# Mutating a minibinder against a Rieske domain-containing protein

Target sequence: MLIEAAKVEEIAPGGLKAIKAENNEILLGNHEGDFYAVQKRCGHMSAPLDMGTLDGFILTCPLHHAQFDIRTGEALSGPVPRDSGGEVPPPEMGKYLAFVANIMANIKTHDLKTFPVHVDGDVVKIEA

Starting binder: SKYKKKLKEIIKDLKGIFKKIFKEVTKKPEEIAEEIADELNKMIGEEPVKILQYIKRRMLDAVEEYPQLINNIYIRFILYPQ

Computed backbone of the complex, before any changes:
């Protein structure tokens, strides 16, 4: 299904825009005048990627800085571990953090689903 | 079961933590903390990863509404585990 997602002028180069289409949460990005669409939710922990950054073609998750190629959806790096230099968790978080550690040991960062994009004049359309 | 008992203890700890978080940004932190804890208790039978995803999503939503929370120590350890 082809949807009208945005006008070209709405998304400057390096810009990101969240698009909702039926059952799809889509992120539309402008890389040097070329438009790409990927799933909006990060392939690690489903963080909203529209709150992240696009530097060149490298899309960076706002939560754990997992990185993706916006052109292909390919995961380029897993999440970056938190800098633990001197910061100690509050003691009351101990059971929670142990619970998280057990879960996180099995979480994989997945490639992003992509959506074909068509620019028709000054309108960006997405196959969703 | 032993797992469910441990999870209830974690949710109780988290309720206190949520109260401390939301006290920084609202006058009604107890109501928000109770709401989140109640939802977590309903999720005890779910897969553990779904419970974790809900917690992280709720805290991401909180940071989106109150950006200053990004510097809260509990938020940092919930959103950026080691």

All structures and outcomes here are computed predictions, with no laboratory measurement behind them.

## Round 1: L52V and L60Y

Problem: Is the L52V/L60Y binder predicted to bind more tightly than the template, the best design so far?

Solution: No, predicted binding is essentially unchanged, so the starting design remains the template. On helix 3, L52 reaches target M45, Y96, V100, I103 and M104, whereas the shorter valine meets only F99 and V100. Y60 keeps leucine's contacts with target A47 and L63 and adds P48. Both changes may be tolerated, or they may cancel.

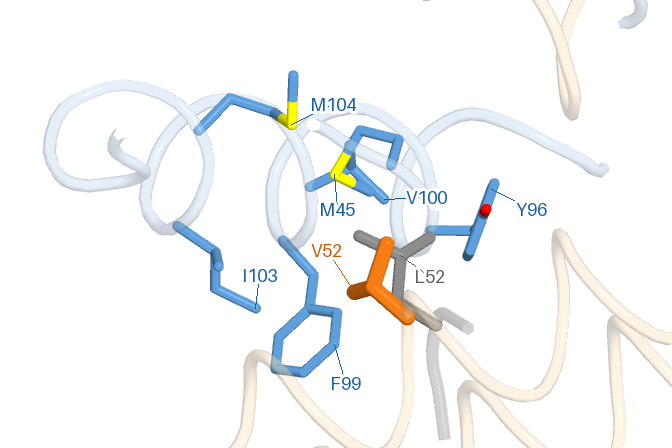
Binder mutation L52V (old side chain gray, new orange) with target M45, Y96, F99, V100, I103 and M104 (blue). Dashes in these pictures mark polar contacts in a single prediction; a bond that most other predictions lack is treated as absent in the text.

## Round 2: I17V and L79V

Problem: Do I17V and L79V weaken or strengthen the modelled association?

Solution: They do neither, and the template stands. On helix 1, V17 only grazes target E92 and M93, which isoleucine rests against. On helix 5, V79 loosens the contact with target L63 and loses a backbone hydrogen bond to H64. Slightly smaller hydrophobic residues seem acceptable here.

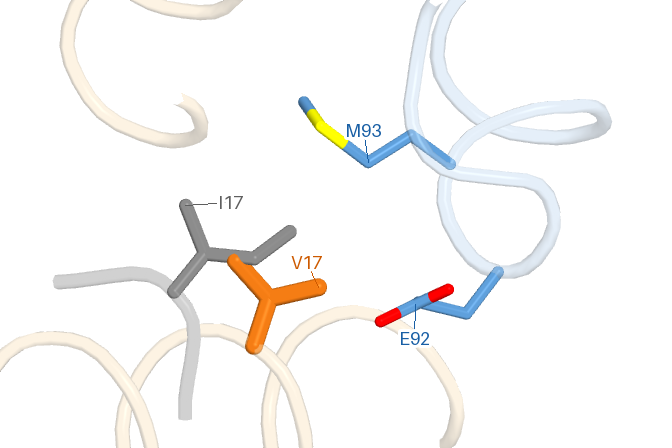
Binder mutation I17V with target E92 and M93.

## Round 3: K56D

Problem: Describe the change in predicted affinity resulting from K56D.

Solution: Predicted affinity rises, and K56D enters the template. This helix 3 position trades lysine's contact with target M45 for aspartate's with L63, while binder Y80 gains target H65. The shorter side chain may let the binder settle differently. No new salt bridge explains the gain.

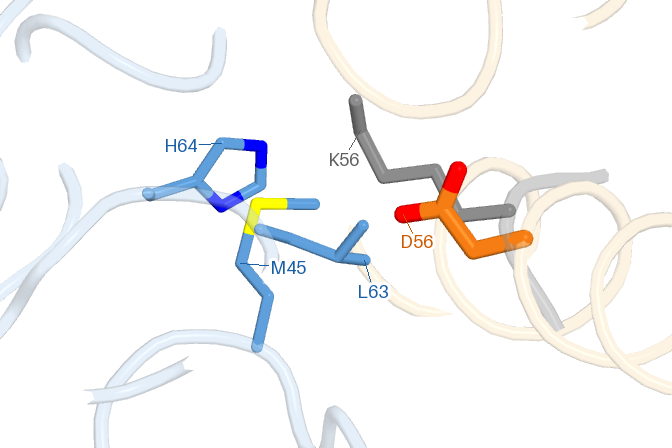
Binder mutation K56D with target M45, L63 and H64.

## Round 4: Y80N

Problem: If we make Y80N, do we lose predicted affinity?

Solution: No, it is kept, and the template is unchanged. In the binder's terminal loop, Y80 touches target L63, H65 and R82 and hydrogen-bonds to H65. Asparagine retains only the R82 contact, so the tyrosine appears dispensable in this template.

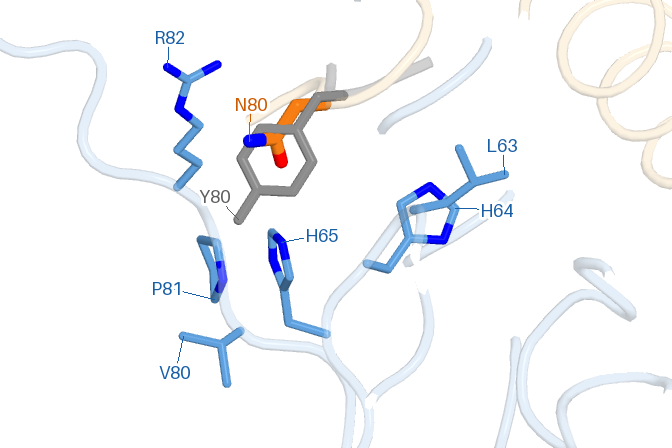
Binder mutation Y80N with target L63, H64, H65, V80, P81 and R82.

## Round 5: F77N

Problem: Is the F77N variant expected to bind more tightly than the template?

Solution: No, predicted binding is about the same, and F77 stays. Its ring, on helix 5, lies along the target loop at E87, V88, P89, P90 and M93. Asparagine reaches only P89 and M93, and binder L52 loses target Y96. The contacts do not explain why this costs so little.

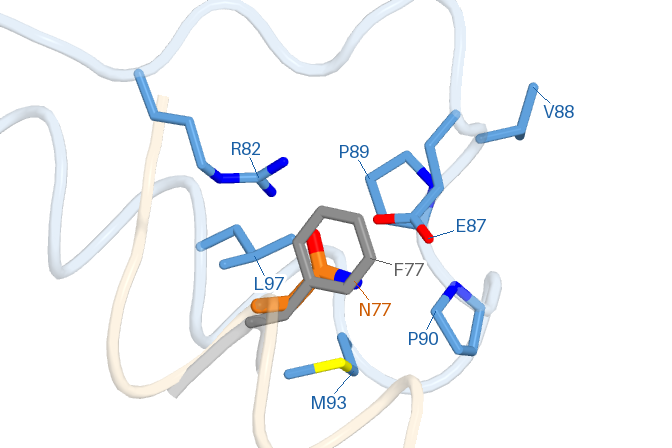
Binder mutation F77N with target R82, E87, V88, P89, P90, M93 and L97.

## Round 6: D13E and I55L

Problem: Do D13E and I55L strengthen or weaken the predicted association?

Solution: They strengthen it, and both join the template. On helix 1, D13's salt bridge to target K95 gives way to a packing contact from the longer glutamate. On helix 3, L55 meets target Y96, as isoleucine does. Binder L79 regains a backbone hydrogen bond to target H64, which binder Y80 now touches too. A better overall fit is plausible, but neither mutation can be credited alone.

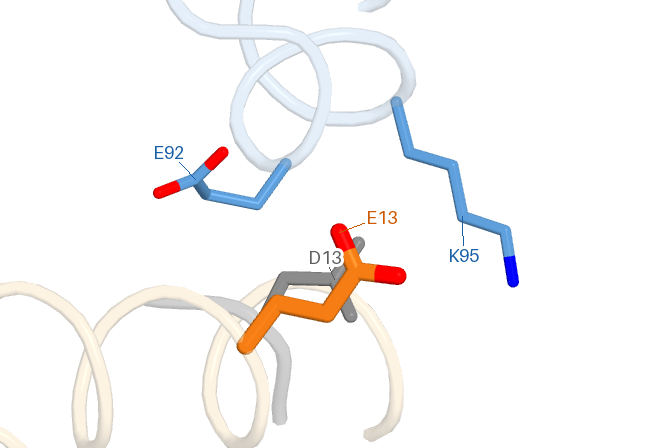
Binder mutation D13E with target E92 and K95.

## Round 7: V49E and F77Y

Problem: How does predicted affinity respond to V49E with F77Y?

Solution: It falls, so the template is retained. Y77's hydroxyl allows hydrogen bonds to target R82 and E87, although the ring loses V88 and binder I73 loses E87. On helix 3, E49 inherits valine's neighbours, target I103 and I107. A charge against these hydrophobic residues could be costly, but this pair alone cannot establish that.

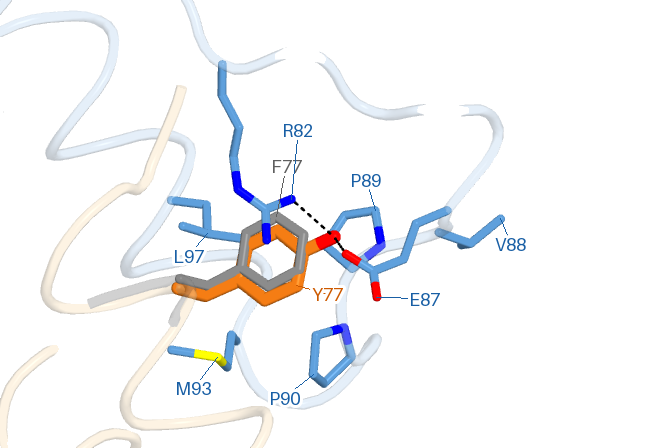
Binder mutation F77Y with target R82, E87, V88, P89, P90, M93 and L97.

## Round 8: K6E and F77Y

Problem: If we make K6E and F77Y, does predicted affinity drop?

Solution: No, it rises, and both are carried forward. On helix 1, K6 has no lasting target contact, and E6 just brushes F99. Y77 makes the same contacts as in round 7, including the hydrogen bonds to target R82 and E87. The contrast points to V49E as the earlier liability, though it does not show whether K6E or F77Y supplies this gain.

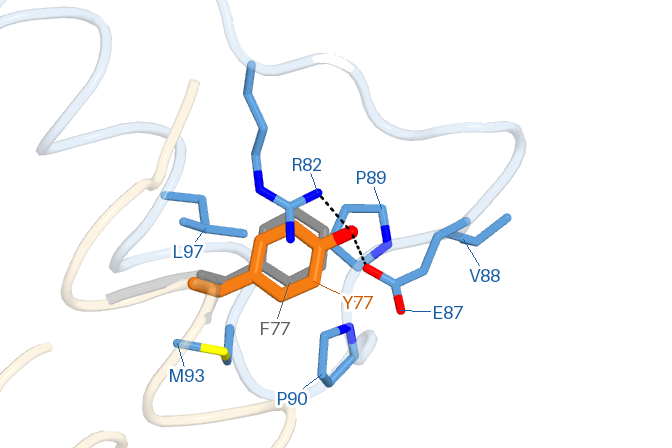
Binder mutation F77Y with target R82, E87, V88, P89, P90, M93 and L97.

## Round 9: L7Y

Problem: Does L7Y give tighter predicted binding than the template?

Solution: No, it is essentially unchanged, and L7 stays. Either side chain on helix 1 leans against target F99. With tyrosine, binder I17 loses target E92 and binder P48 loses F99, so the larger ring seems to offer no net advantage.

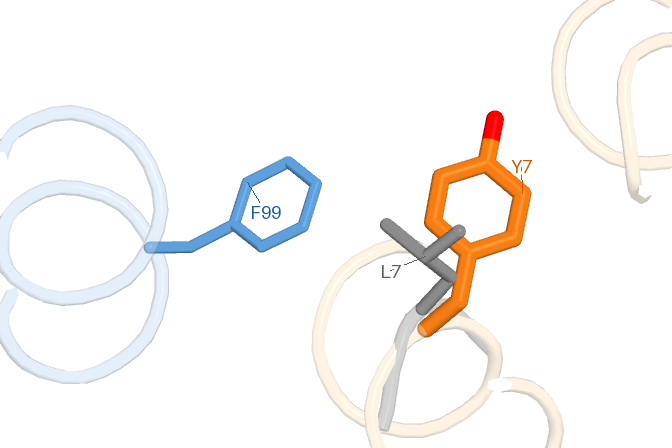
Binder mutation L7Y with target F99.

## Round 10: I17H and L79S

Problem: Do I17H and L79S weaken or strengthen the computed association?

Solution: They weaken it greatly, and both are dropped. H17 still meets target E92 and M93, but binder E13 loses both, plus its hydrogen bond to the backbone of target Y96. S79 keeps the backbone bond to target H64 but leaves L63. Binder Y77 and I78 gain contacts, evidently too little to compensate. Since paired valines are tolerated, one or both positions probably prefer a hydrophobic residue.

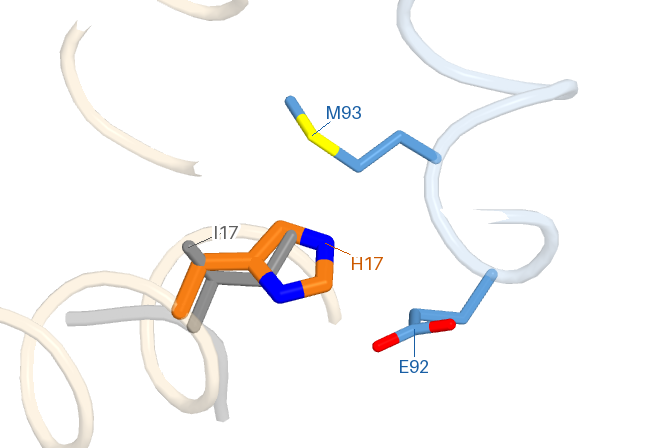
Binder mutation I17H with target E92 and M93.

## Round 11: Y80F

Problem: Describe the effect of Y80F on predicted affinity.

Solution: Predicted affinity falls, and Y80 stays. In this template, Y80 nestles among target H64, H65, P81 and R82, hydrogen-bonding to H65 and the V80 backbone, and through its own backbone to R82. Phenylalanine touches only L63, and binder Y77 and L79 lose their bonds to target R82 and H64. The hydroxyl seems to secure a network that has grown since round 4, when tyrosine was replaceable.

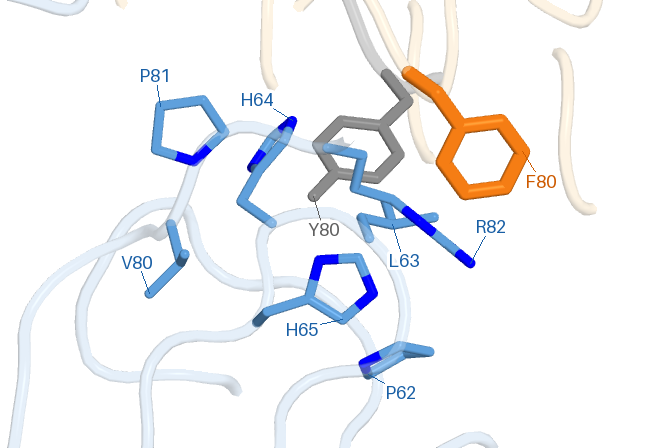
Binder mutation Y80F with target P62, L63, H64, H65, V80, P81 and R82.

## Round 12: Y74E

Problem: Does Y74E cost us predicted affinity?

Solution: Yes, it falls, and the template stands. On helix 5, Y74 covers target P90, E92 and M93 and hydrogen-bonds to E92. Glutamate still meets P90 and M93, but probably repels the like-charged E92. Binder E13 also loses its contacts with target E92, M93 and Y96.

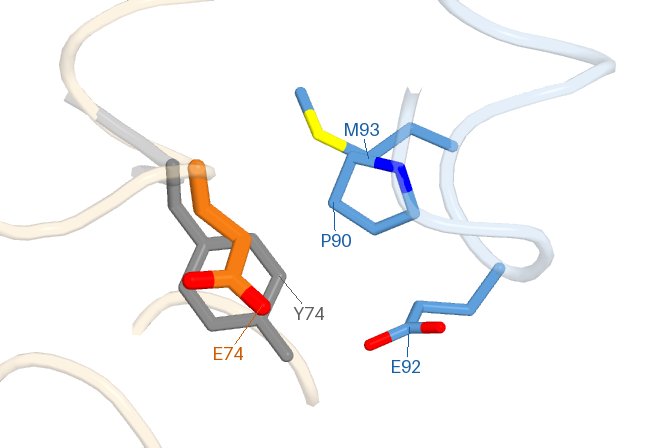
Binder mutation Y74E with target P90, E92 and M93.

## Round 13: Q53L

Problem: Is the Q53L variant predicted to bind more tightly?

Solution: No, predicted binding is far weaker, so Q53 stays. From helix 3, it lies against target M45 and S46 and hydrogen-bonds to the M45 backbone. Leucine cannot make that bond and scarcely reaches S46. Binder L60, Y77 and Y80 also lose interactions, suggesting that the glutamine helps position the whole binder.

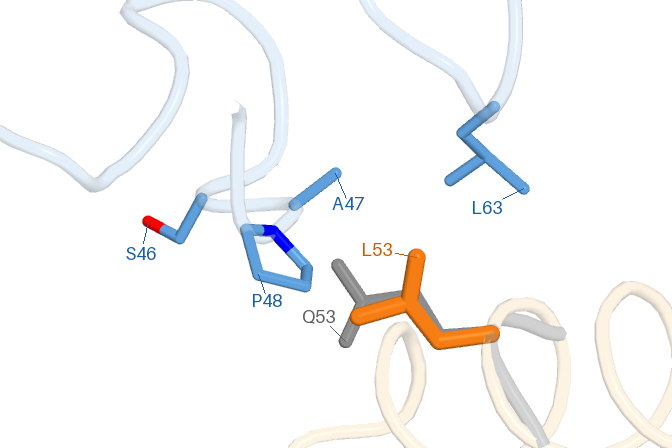
Binder mutation Q53L, with the old binder superimposed on the new pose, beside target S46, A47, P48 and L63.

## Round 14: L60G and P81L

Problem: Do L60G and P81L strengthen or weaken the modelled association?

Solution: They weaken it sharply and are discarded. In the template, L60 contacts target P48, M51 and L63, and the binder's loop residue P81 touches target V100. The variant cannot be placed reliably, so its contacts are unknown. Glycine removes a hydrophobic side chain and may destabilize helix 3, while losing proline may loosen the loop.

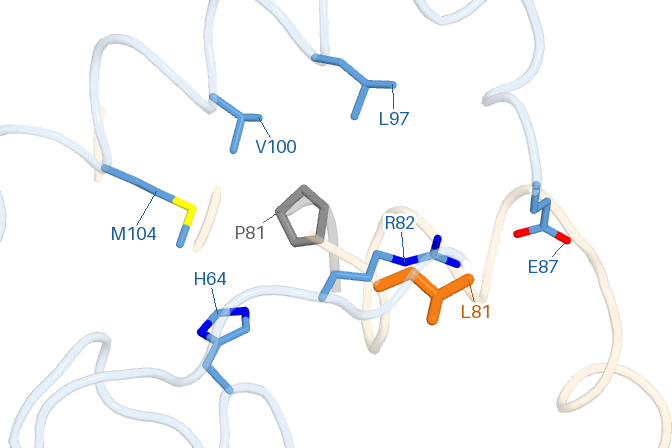
Binder mutation P81L, with the variant superimposed on the template's pose, beside target H64, R82, E87, L97, V100 and M104.

## Round 15: L52Y

Problem: What happens to predicted affinity with L52Y?

Solution: It falls steeply, and L52 is retained. Leucine fits among target M45, Y96, F99, V100 and I103, whereas tyrosine keeps only M45 and V100. Along helix 3, Q53 loses its packing against target M45, and D56 and L60 lose L63. Given that valine is tolerated in round 1, the ring is probably too bulky.

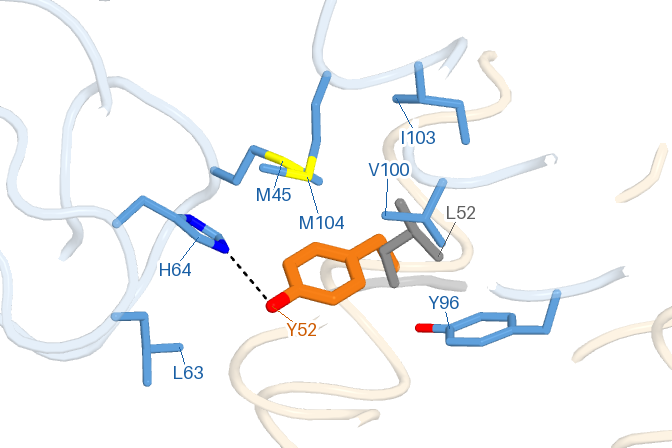
Binder mutation L52Y with target M45, L63, H64, Y96, V100, I103 and M104.

## Round 16: L60I and Y74L

Problem: If we make L60I and Y74L, do we lose predicted affinity?

Solution: Yes, a great deal, and neither is adopted. I60 preserves leucine's target partners. L74 still touches target P90, E92 and M93 but cannot hydrogen-bond to E92. Binder R76 loses its salt bridge to target E87, and Y77 its bond to R82. Together with round 12, this suggests Y74 matters, although L60I may contribute.

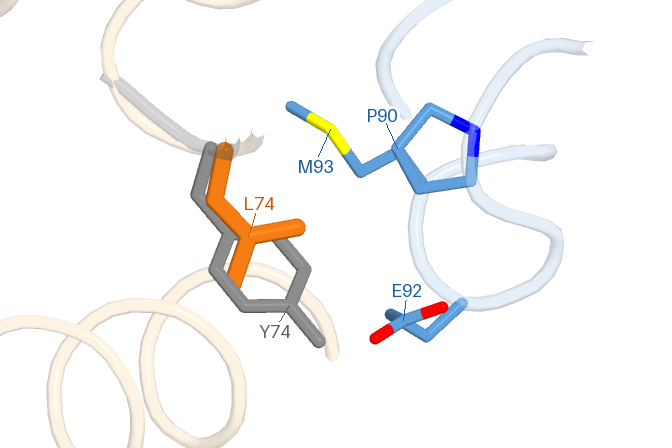
Binder mutation Y74L with target P90, E92 and M93.

## Round 17: K42E and I70K

Problem: Is the K42E/I70K variant expected to bind more tightly than the template?

Solution: Yes, it is predicted to bind more tightly and becomes the template. Neither position, on helices 2 and 4 respectively, holds a target contact before or after. Binder Y3, E6 and I78 gain target I103, F99 and Y96 respectively, while binder Q82 loses M104. The effect is presumably indirect, and the contacts do not reveal its cause.

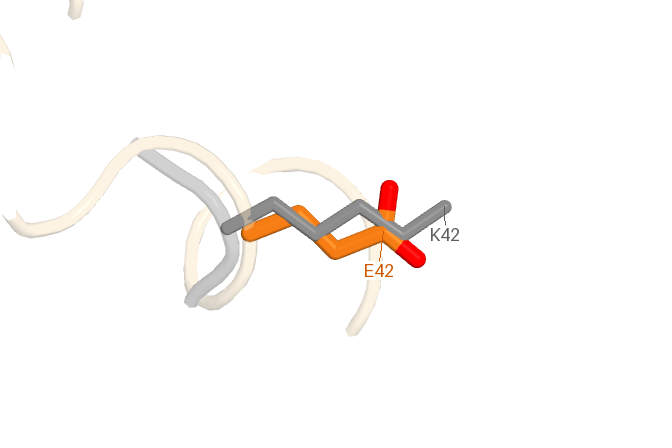
Binder mutation K42E, with no target residue near enough to draw.

## Round 18: E6H and Y80S

Problem: Do E6H and Y80S weaken or strengthen the predicted association?

Solution: They weaken it greatly, and the template stands. H6 gives up glutamate's contact with target F99. S80 only skims target L63 and R82, without tyrosine's hydrogen bonds. Binder Y3 loses target F99 and I103, and I78 loses Y96. Round 11 makes Y80S a likely contributor, but E6H may share responsibility.

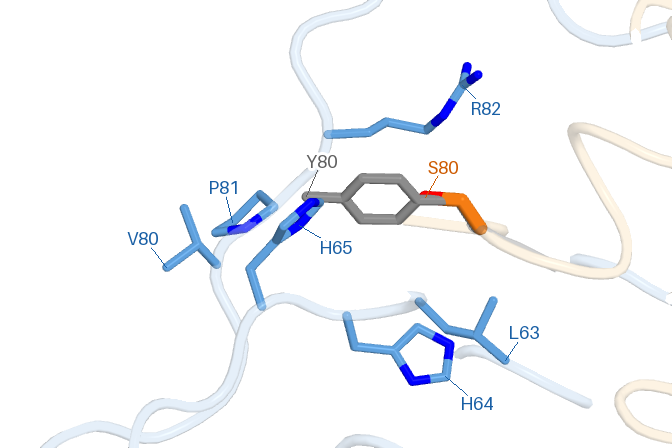
Binder mutation Y80S with target L63, H64, H65, V80, P81 and R82.

## The resulting design

The best design comes from round 17 and carries K6E, D13E, K42E, I55L, K56D, I70K and F77Y. It is predicted to bind far better than the starting design, with a confidently modelled interface.

Final binder: SKYKKELKEIIKELKGIFKKIFKEVTKKPEEIAEEIADELNEMIGEEPVKILQYLDRRMLDAVEEYPQLKNNIYIRYILYPQ

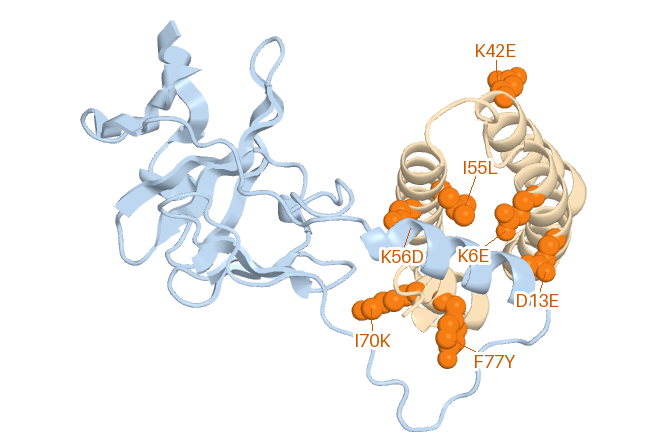
The final complex, with the target pale blue, the binder pale orange and side chains that differ from the start as orange spheres.

## What this target wants

The predictions favor hydrophobic coverage of the target helix bearing Y96, F99, V100 and I103, supplied by binder L7, I10, L14, P48, L52, L55 and I78. Position 52 suits a modest aliphatic side chain. Binder 17, 49, 60 and 79 appear best kept hydrophobic, though that evidence comes from paired mutations.

They also favor well-placed hydrogen bonds: binder Q53 to the target's M45 backbone, Y74 to E92, and Y80 to H65 and the V80 backbone. Y77, bonding to target R82 and E87, and E13 belong to favorable pairs, while aspartate at 56 improves on lysine by itself.

The predictions argue against a bulky ring at binder position 52, leucine at 53, a negative charge at 74 and probably at 49, and combining L60G with P81L. They also favor keeping Y80's hydroxyl once its network has formed, a reminder that a position tolerant in one template can matter in another.